# Designing a minibinder against GIMAP1

The target is the AIG1-type G domain of human GTPase IMAP family member 1 (GIMAP1).

Target sequence: ESTRRLILVGRTGAGKSATGNSILGQRRFFSRLGATSVTRACTTGSRRWDKCHVEVVDTPDIFSSQVSKTDPGCEERGHCYLLSAPGPHALLLVTQLGRFTAQDQQAVRQVRDMFGEDVLKWMVIVFTRKEDLAGGSLHDYVSNTENRALRELVAECGGRVCAFDNRATGREQEAQVEQLLGMVEGLVLEHKGAHYSNEVYELAQ

Starting binder sequence: SRVERILDELDREYESGQSFEDAVRKVFGNLPGRIATQDVLLFLLREFLRRRGIDPRADGYDLVIEESVDADGRPVLRFRPVRRR

Folding the sequences together gives this model.
Amino acid sequence: ESTRRLILVGRTGAGKSATGNSILGQRRFFSRLGATSVTRACTTGSRRWDKCHVEVVDTPDIFSSQVSKTDPGCEERGHCYLLSAPGPHALLLVTQLGRFTAQDQQAVRQVRDMFGEDVLKWMVIVFTRKEDLAGGSLHDYVSNTENRALRELVAECGGRVCAFDNRATGREQEAQVEQLLGMVEGLVLEHKGAHYSNEVYELAQ
Amino acid sequence: SRVERILDELDREYESGQSFEDAVRKVFGNLPGRIATQDVLLFLLREFLRRRGIDPRADGYDLVIEESVDADGRPVLRFRPVRRR
């Protein structure tokens, strides 16, 4: 019985927690709109999908600050490592369709700094607000975008993109999850069954 | 959980008379020099102290890691509270 570990990364406001809930098919993670105190702790959720145990780590607001020994967020980056040990099978960069900005670019830089330069080989870009495609093709959107930073990121991620309507329920919700987890399985096969790891993950066991 | 297992090991080493820093070295061995290592250790220290009823941030302190060398030239990490203001 296989485990698949997914980490949600991305800037504040991109829809990380909502995307995690869509993947899990349950309301596991708090959204920003529903919390009066900012939730700064990494949390996990899990589900079964086919013959896999799927684990999702939600990383609220830990990619928006510089690394600092006194920054409260730096401890939570360590928590993320421990929750996702021995290493993720995929990182899910959550970004809003049509709004890949400097803040998203900074989040990607923080992900590289935290996990290492090679981590993008395990990344899938998940666009929120799929309904804004209005039935159009995500592939065409990505191919035709004038946003050079986004085009370069997509190339670095091996073209791995998908889109979520986080309001979706039932069959549509399951179809979105099936598409995403299919990409994750393809990624696992591409890496011959391995998950991402580095010496910090080896420390965390 | 993995976090609880690690904390239990650190508690056992610490209660045997070692400093927290020595307990970390005993449980983990050599530590990689990557910045994320410090993040992991700071999280574990926070939880270790919380088990003992200590919350430095509620008391106006932040925790920092200082790096030095021992007599053999090996890197040594030390954890220190600093006044937030």
């Amino acid at each position: 019985e296989s485990t698949r570990r997914l980490i949600l990364v991305g800037r504040t406001g991109a829809g990380k927690s909502a995307t995690g809930n869509s993947i899990l098919g349950q309301r596991r993670f708090f959204s920003r709109l529903g919390a009066t105190s900012v939730t700064r702790a990494c949390t996990t959720g899990s589900r079964r999908w086919d013959k896999c145990h799927v684990e999702v780590v939600d990383t609220p607001d830990i990619f928006s600050s510089q690394v600092s020994k006194t920054d409260p967020g730096c401890e939570e980056r360590g928590h993320c490592y421990l929750l996702s040990a021995p290493g993720p099978h995929a990182l899910l960069l959550v970004t809003q369709l049509g709004r890949f900005t400097a803040q998203d670019q900074q989040a990607v830089r923080q992900v590289r700094d935290m996990f290492g330069e090679d981590v993008l080989k395990w990344m899938v870009i998940v666009f929120t607000r799929k309904e804004d495609l209005a039935g159009g093709s995500l592939h065409d959107y990505v191919s035709n975008t004038e946003n050079r930073a986004l085009r370069e990121l997509v190339a670095e991620c091996g073209g791995r993109v998908c889109a979520f309507d986080n309001r979706a329920t039932g069959r549509e919700q399951e179809a979105q999850v099936e598409q995403l987890l299919g990409m994750v399985e393809g990624l696992v096969l591409e890496h011959k069954g391995a998950h991402y790891s580095n010496e910090v993950y080896e420390l965390a066991q | 959980s993995r976090v609880e297992r690690i904390l239990d090991e650190l508690d056992r080493e610490y209660e045997s008379g070692q400093s927290f820093e020595d307990a970390v070295r005993k449980v983990f061995g050599n530590l990689p020099g990557r910045i994320a290592t410090q993040d992991v250790l700071l999280f574990l220290l926070r939880e270790f102290l919380r088990r003992r009823g200590i919350d430095p941030r509620a008391d106006g302190y932040d925790l920092v890691i200082e790096e030095s060398v021992d007599a053999d030239g090996r890197p040594v990490l030390r954890f220190r509270p600093v006044r937030r203001r």

All structures and outcomes here are computed predictions, not measurements.

## Helix 3 and its neighboring loops

Step 1 changes D to Q at position 39, in the binder's helix 3, and predicted affinity increases. Glutamine still lies against target C74 and R77 but gives up aspartate's salt bridge to R77, while binder R34 loses its bridge to target E199. These losses do not explain the gain. The variant becomes the parent sequence, the best design so far and the basis for further substitutions.

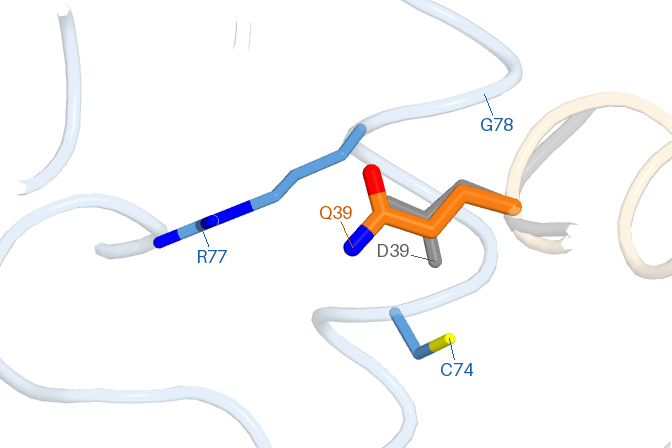
D to Q at position 39, with the old side chain gray, the new one orange, and target C74, R77 and G78 blue. Here and below, any dashes link polar atoms that lie close in one sampled model; only those that persist from model to model count as bonds in the text.

Step 2 combines Q to Y at position 39, F to R at position 43 and V to R at position 64. The variant is predicted to bind far more weakly than the parent sequence and has no reliable bound structure. Binder F43, in helix 3, normally covers target E75, H79 and L82. A charge may suit that partly nonpolar patch poorly, but no substitution is isolated here.

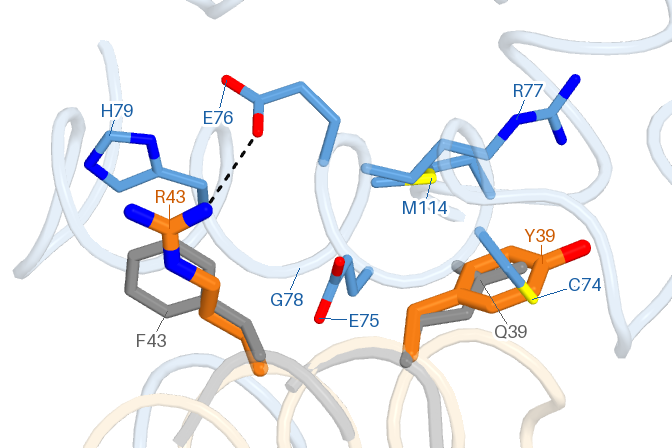
F to R at position 43 and Q to Y at position 39, with target C74, E75, R77 and H79.

Step 3, R to T at position 57, is predicted to be strongly deleterious. This loop arginine forms a salt bridge with target E75, rests on P72 and hydrogen-bonds to the T70 backbone. The variant's placement is uncertain, but short, neutral threonine probably cannot replace that reach and charge.

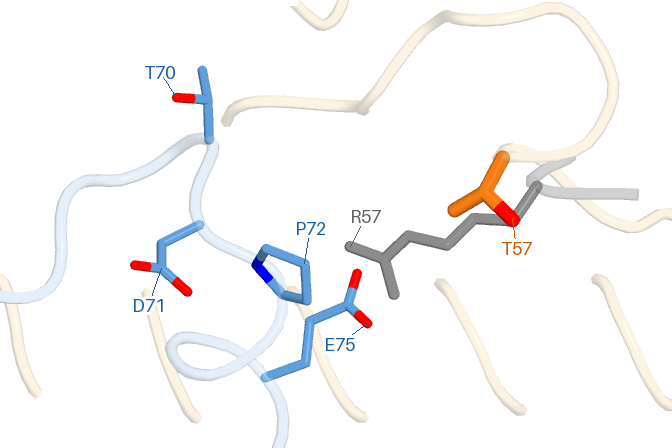
R to T at position 57, with target T70, P72 and E75.

Step 4 makes R to F at position 34, F to R at position 43 and D to T at position 62. Predicted affinity decreases sharply. In the parent sequence, loop residue R34 meets target E199 and V200, and D62 in strand 1 meets target T70. Losing F43 may again matter, though no dependable complex emerges to show it.

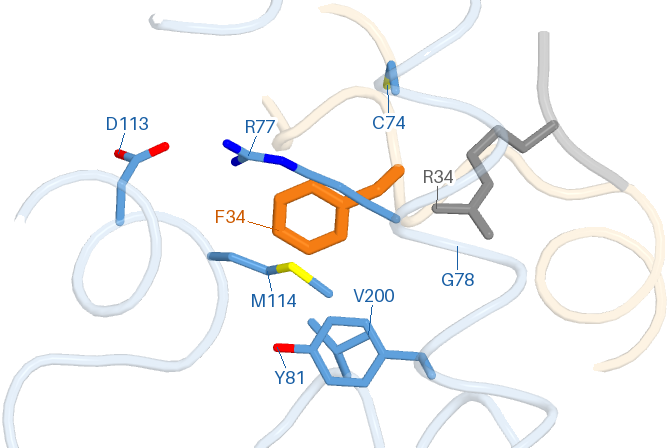
R to F at position 34, with the old binder overlaid on the new pose near target R77, Y81 and M114.

Step 5 changes V to F at position 40, which is expected to reduce affinity greatly. This helix 3 valine nestles among target G78, Y81, L82 and L203. The new contacts are uncertain, but a phenyl ring is plausibly too large for that hydrophobic space.

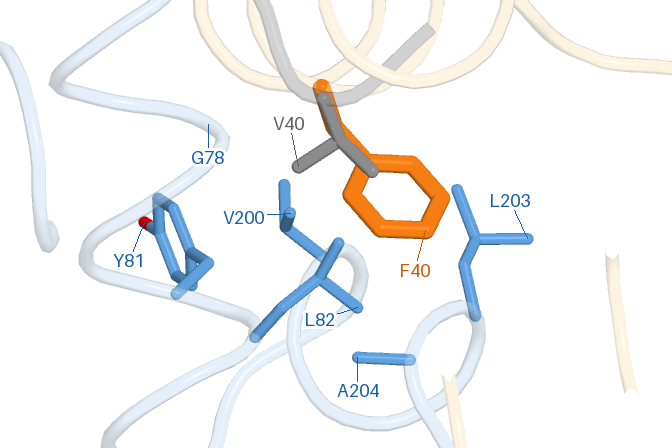
V to F at position 40, with target G78, Y81, L82 and L203.

Step 6 joins R to F at position 34, Q to F at position 39 and F to R at position 43. The combination underperforms badly in silico and finds no convincing binding mode. It adds rings elsewhere while removing the one against target L82, and these effects cannot be separated.

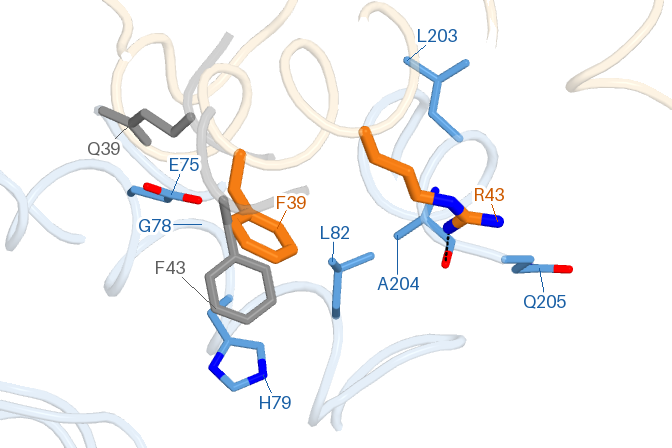
Q to F at position 39 and F to R at position 43, with target E75, H79, L82 and L203.

## Strand 1 and the flanks of helix 3

In step 7, I to D at position 65, predicted affinity decreases steeply. This strand 1 isoleucine only grazes target K69, and the variant cannot be placed reliably, so contacts explain little. A charge here may disturb the binder's own fold.

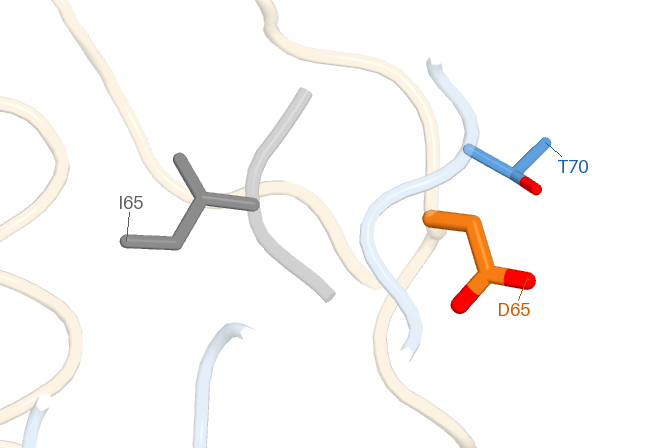
I to D at position 65, with the old binder overlaid on the new pose near target T70.

Step 8 brings together R to I at position 34, A to W at position 36 and L to K at position 42. The set is predicted to be highly deleterious, leaving the bound arrangement unclear. In helix 3, small A36 fits against target Y81 and V200, while L42 brushes target K69, C74 and E75. Crowding by tryptophan is one possible cause.

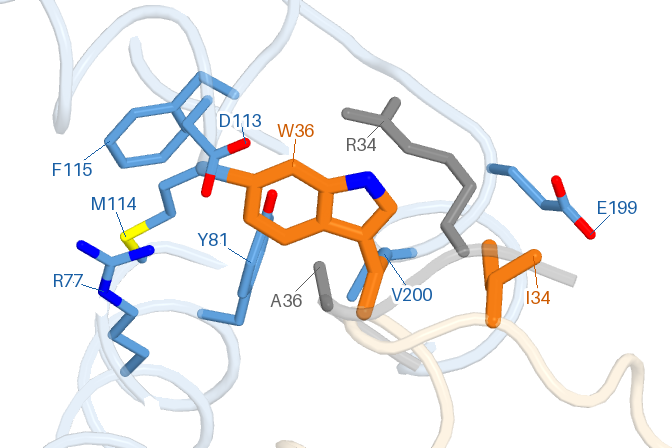
A to W at position 36 and R to I at position 34, with target Y81, E199 and V200.

Step 9 makes L to Q at position 42, R to H at position 46 and R to F at position 57. This design is predicted to bind much more weakly, with no trustworthy geometry. Binder R46 and R57 pair with target E76 and E75 respectively, so lost charge complementarity may contribute.

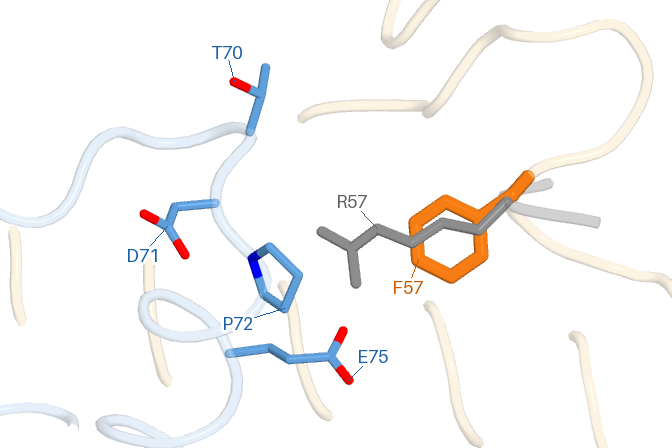
R to F at position 57, with target T70, P72 and E75.

Step 10 combines R to F at position 34, L to E at position 42 and F to R at position 43, and it underperforms severely in silico. No clear complex is modelled. Adjacent hydrophobic residues become charged, which might spoil the fit of helix 3 around target E75 and L82.

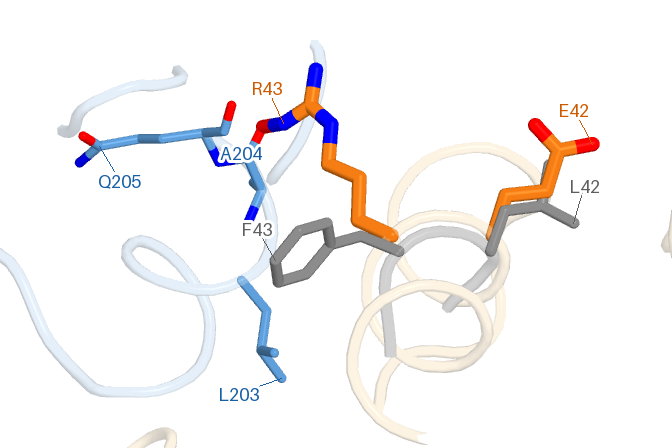
F to R at position 43 and L to E at position 42, with the old binder overlaid on the new pose near target L203, A204 and Q205.

Step 11, Q to I at position 39, is expected to reduce affinity drastically. Glutamine's contacts with target C74 and R77 give way to an ill-defined interface. Isoleucine branches close to the backbone, a shape that may fit this helical site poorly.

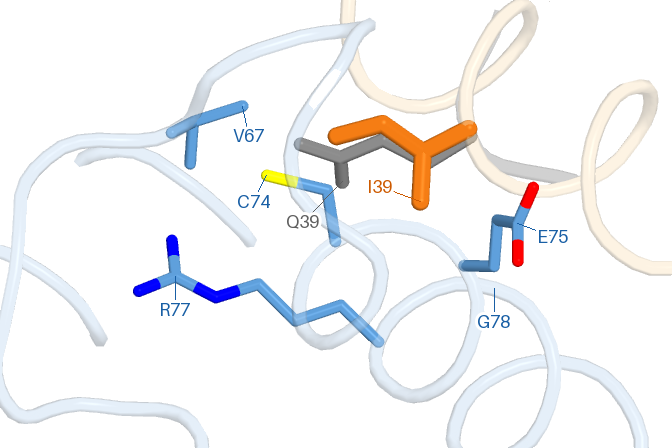
Q to I at position 39, with target C74, R77 and G78.

Step 12 changes L to V at position 42, and predicted affinity decreases. Valine settles against target G73, replacing leucine's faint contacts. Binder R5, V27 and P32 gain contacts with target A204, Q205 and L203 respectively. However, binder Q39 leaves target C74, and binder R57 loses target T70 and P72. Those losses may outweigh the gains.

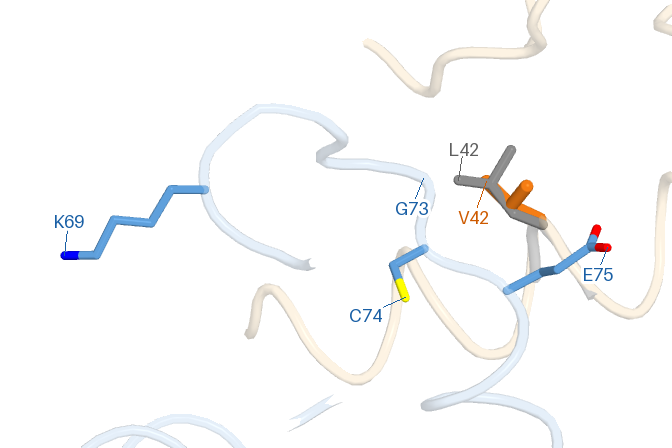
L to V at position 42, with target K69, G73, C74 and E75.

Step 13 introduces P to Y at position 32, Q to Y at position 39 and R to Q at position 57. The result is predicted to bind far more weakly, and its orientation is unresolved. The loop proline that meets target E199 is gone, as is R57, whose replacement alone is costly in step 3. Any of the substitutions could contribute.

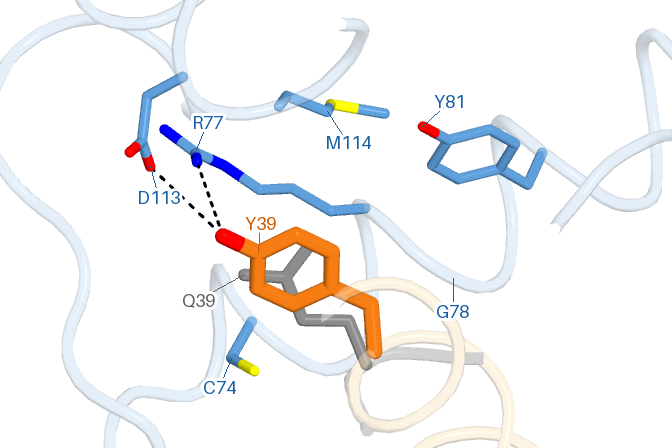
Q to Y at position 39, with target C74, R77, Y81 and M114.

## Around target K69, C74 and L82

Step 14, V to E at position 64, is predicted to be deleterious. Valine in strand 1 leans on target K69, whereas glutamate merely skims target T70 and forms no salt bridge with the lysine. Binder I35 and Q38 engage K69 instead, apparently without making up the loss.

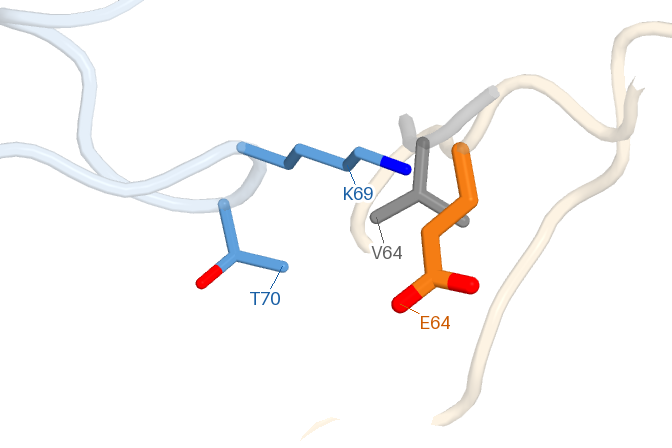
V to E at position 64, with target K69 and T70.

Step 15, Q to F at position 39, is expected to enhance affinity. The ring keeps target C74 and R77 and also reaches K69 and M114. Binder P32 and A36 gain contacts with target V200 and M114 respectively, and binder Q38 hydrogen-bonds to target K69. Broader nonpolar packing is a plausible explanation. This variant replaces the step 1 design as the parent sequence.

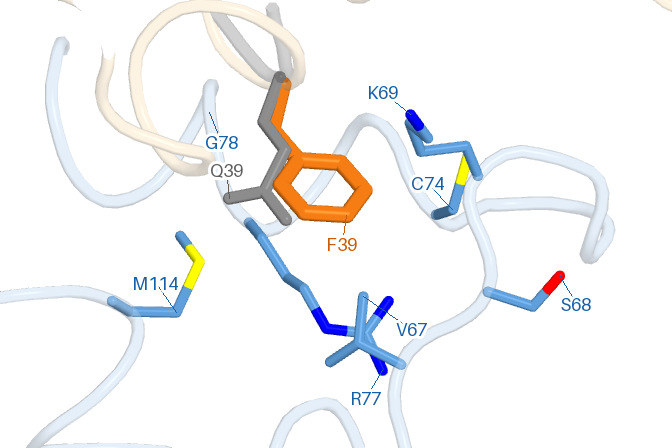
Q to F at position 39, with target K69, C74, R77 and M114.

Step 16 combines V to I at position 3, R to S at position 34 and F to Q at position 39. Together they are predicted to be roughly neutral, so the parent sequence stays. In helix 1, I3 reaches target L83 as well as L82, while binder L31 and F43 gain target L203 and G78 respectively. Perhaps offsetting this, the step 15 gains vanish, and S34 loses arginine's hydrogen bond to the target F115 backbone and scarcely meets E199 and V200.

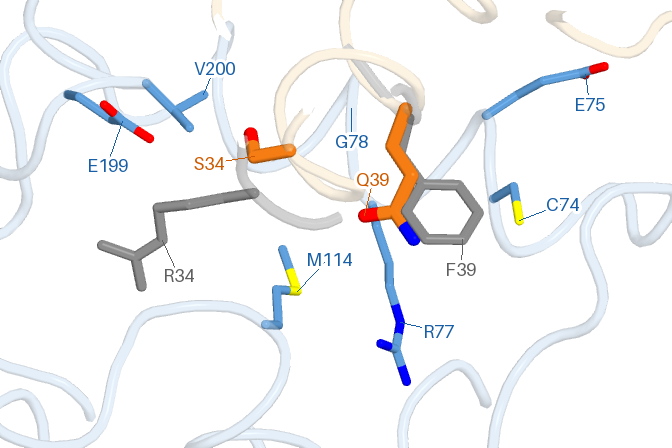
F to Q at position 39 and R to S at position 34, with target C74, R77, E199 and V200.

Step 17 combines V to I at position 3, F to Q at position 39 and I to A at position 65. It outperforms the parent sequence in silico and is kept. Binder I3 retains target L82, binder F43 gains target G78, and A65 has no stable target partner. The step 15 gains again disappear, so contacts do not readily explain the improvement, and no single substitution can take the credit.

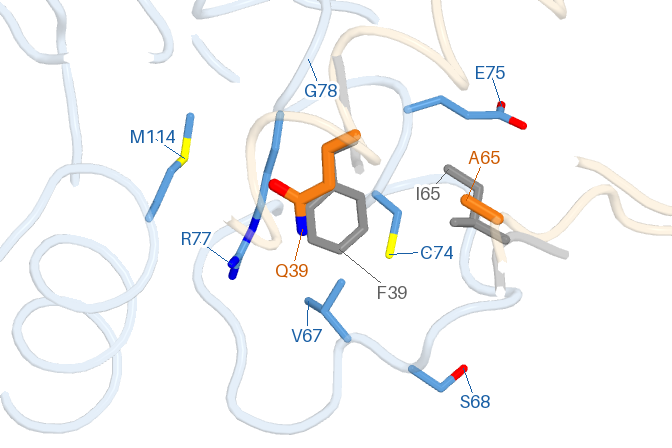
F to Q at position 39 and I to A at position 65, with target V67, S68, C74 and R77.

## The whole interface

The step 17 design is the best overall and is predicted to bind far more tightly than the starting binder. It carries V to I at position 3, D to Q at position 39 and I to A at position 65.

Final binder sequence: SRIERILDELDREYESGQSFEDAVRKVFGNLPGRIATQQVLLFLLREFLRRRGIDPRADGYDLVAEESVDADGRPVLRFRPVRRR

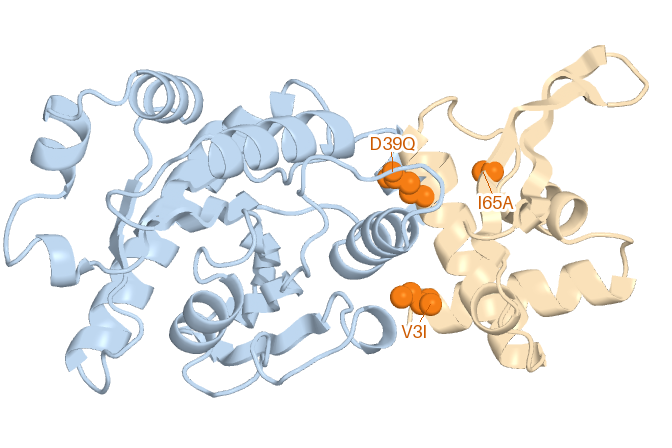
The final complex, with the target pale blue, the binder pale orange, and side chains that differ from the start as orange spheres.

The predictions favor a closely fitted hydrophobic face against target G78, Y81, L82, V200 and L203. The binder supplies small A36, compact V40 and aromatic F43, supported by I3, F28 and L44. Beside this face, they favor long, positive side chains at binder positions 46 and 57, opposite target E75 and E76. Single substitutions support the roles of V40 and R57, whereas A36, F43 and R46 change only in combinations.

At binder position 39, the predictions favor glutamine or phenylalanine over aspartate or isoleucine. Phenylalanine leads in direct comparison, although the best design has glutamine alongside I3 and A65. They argue against a bulky ring at position 40, valine in place of L42, loss of R57, and acidic residues at positions 64 and 65, even with target K69 nearby.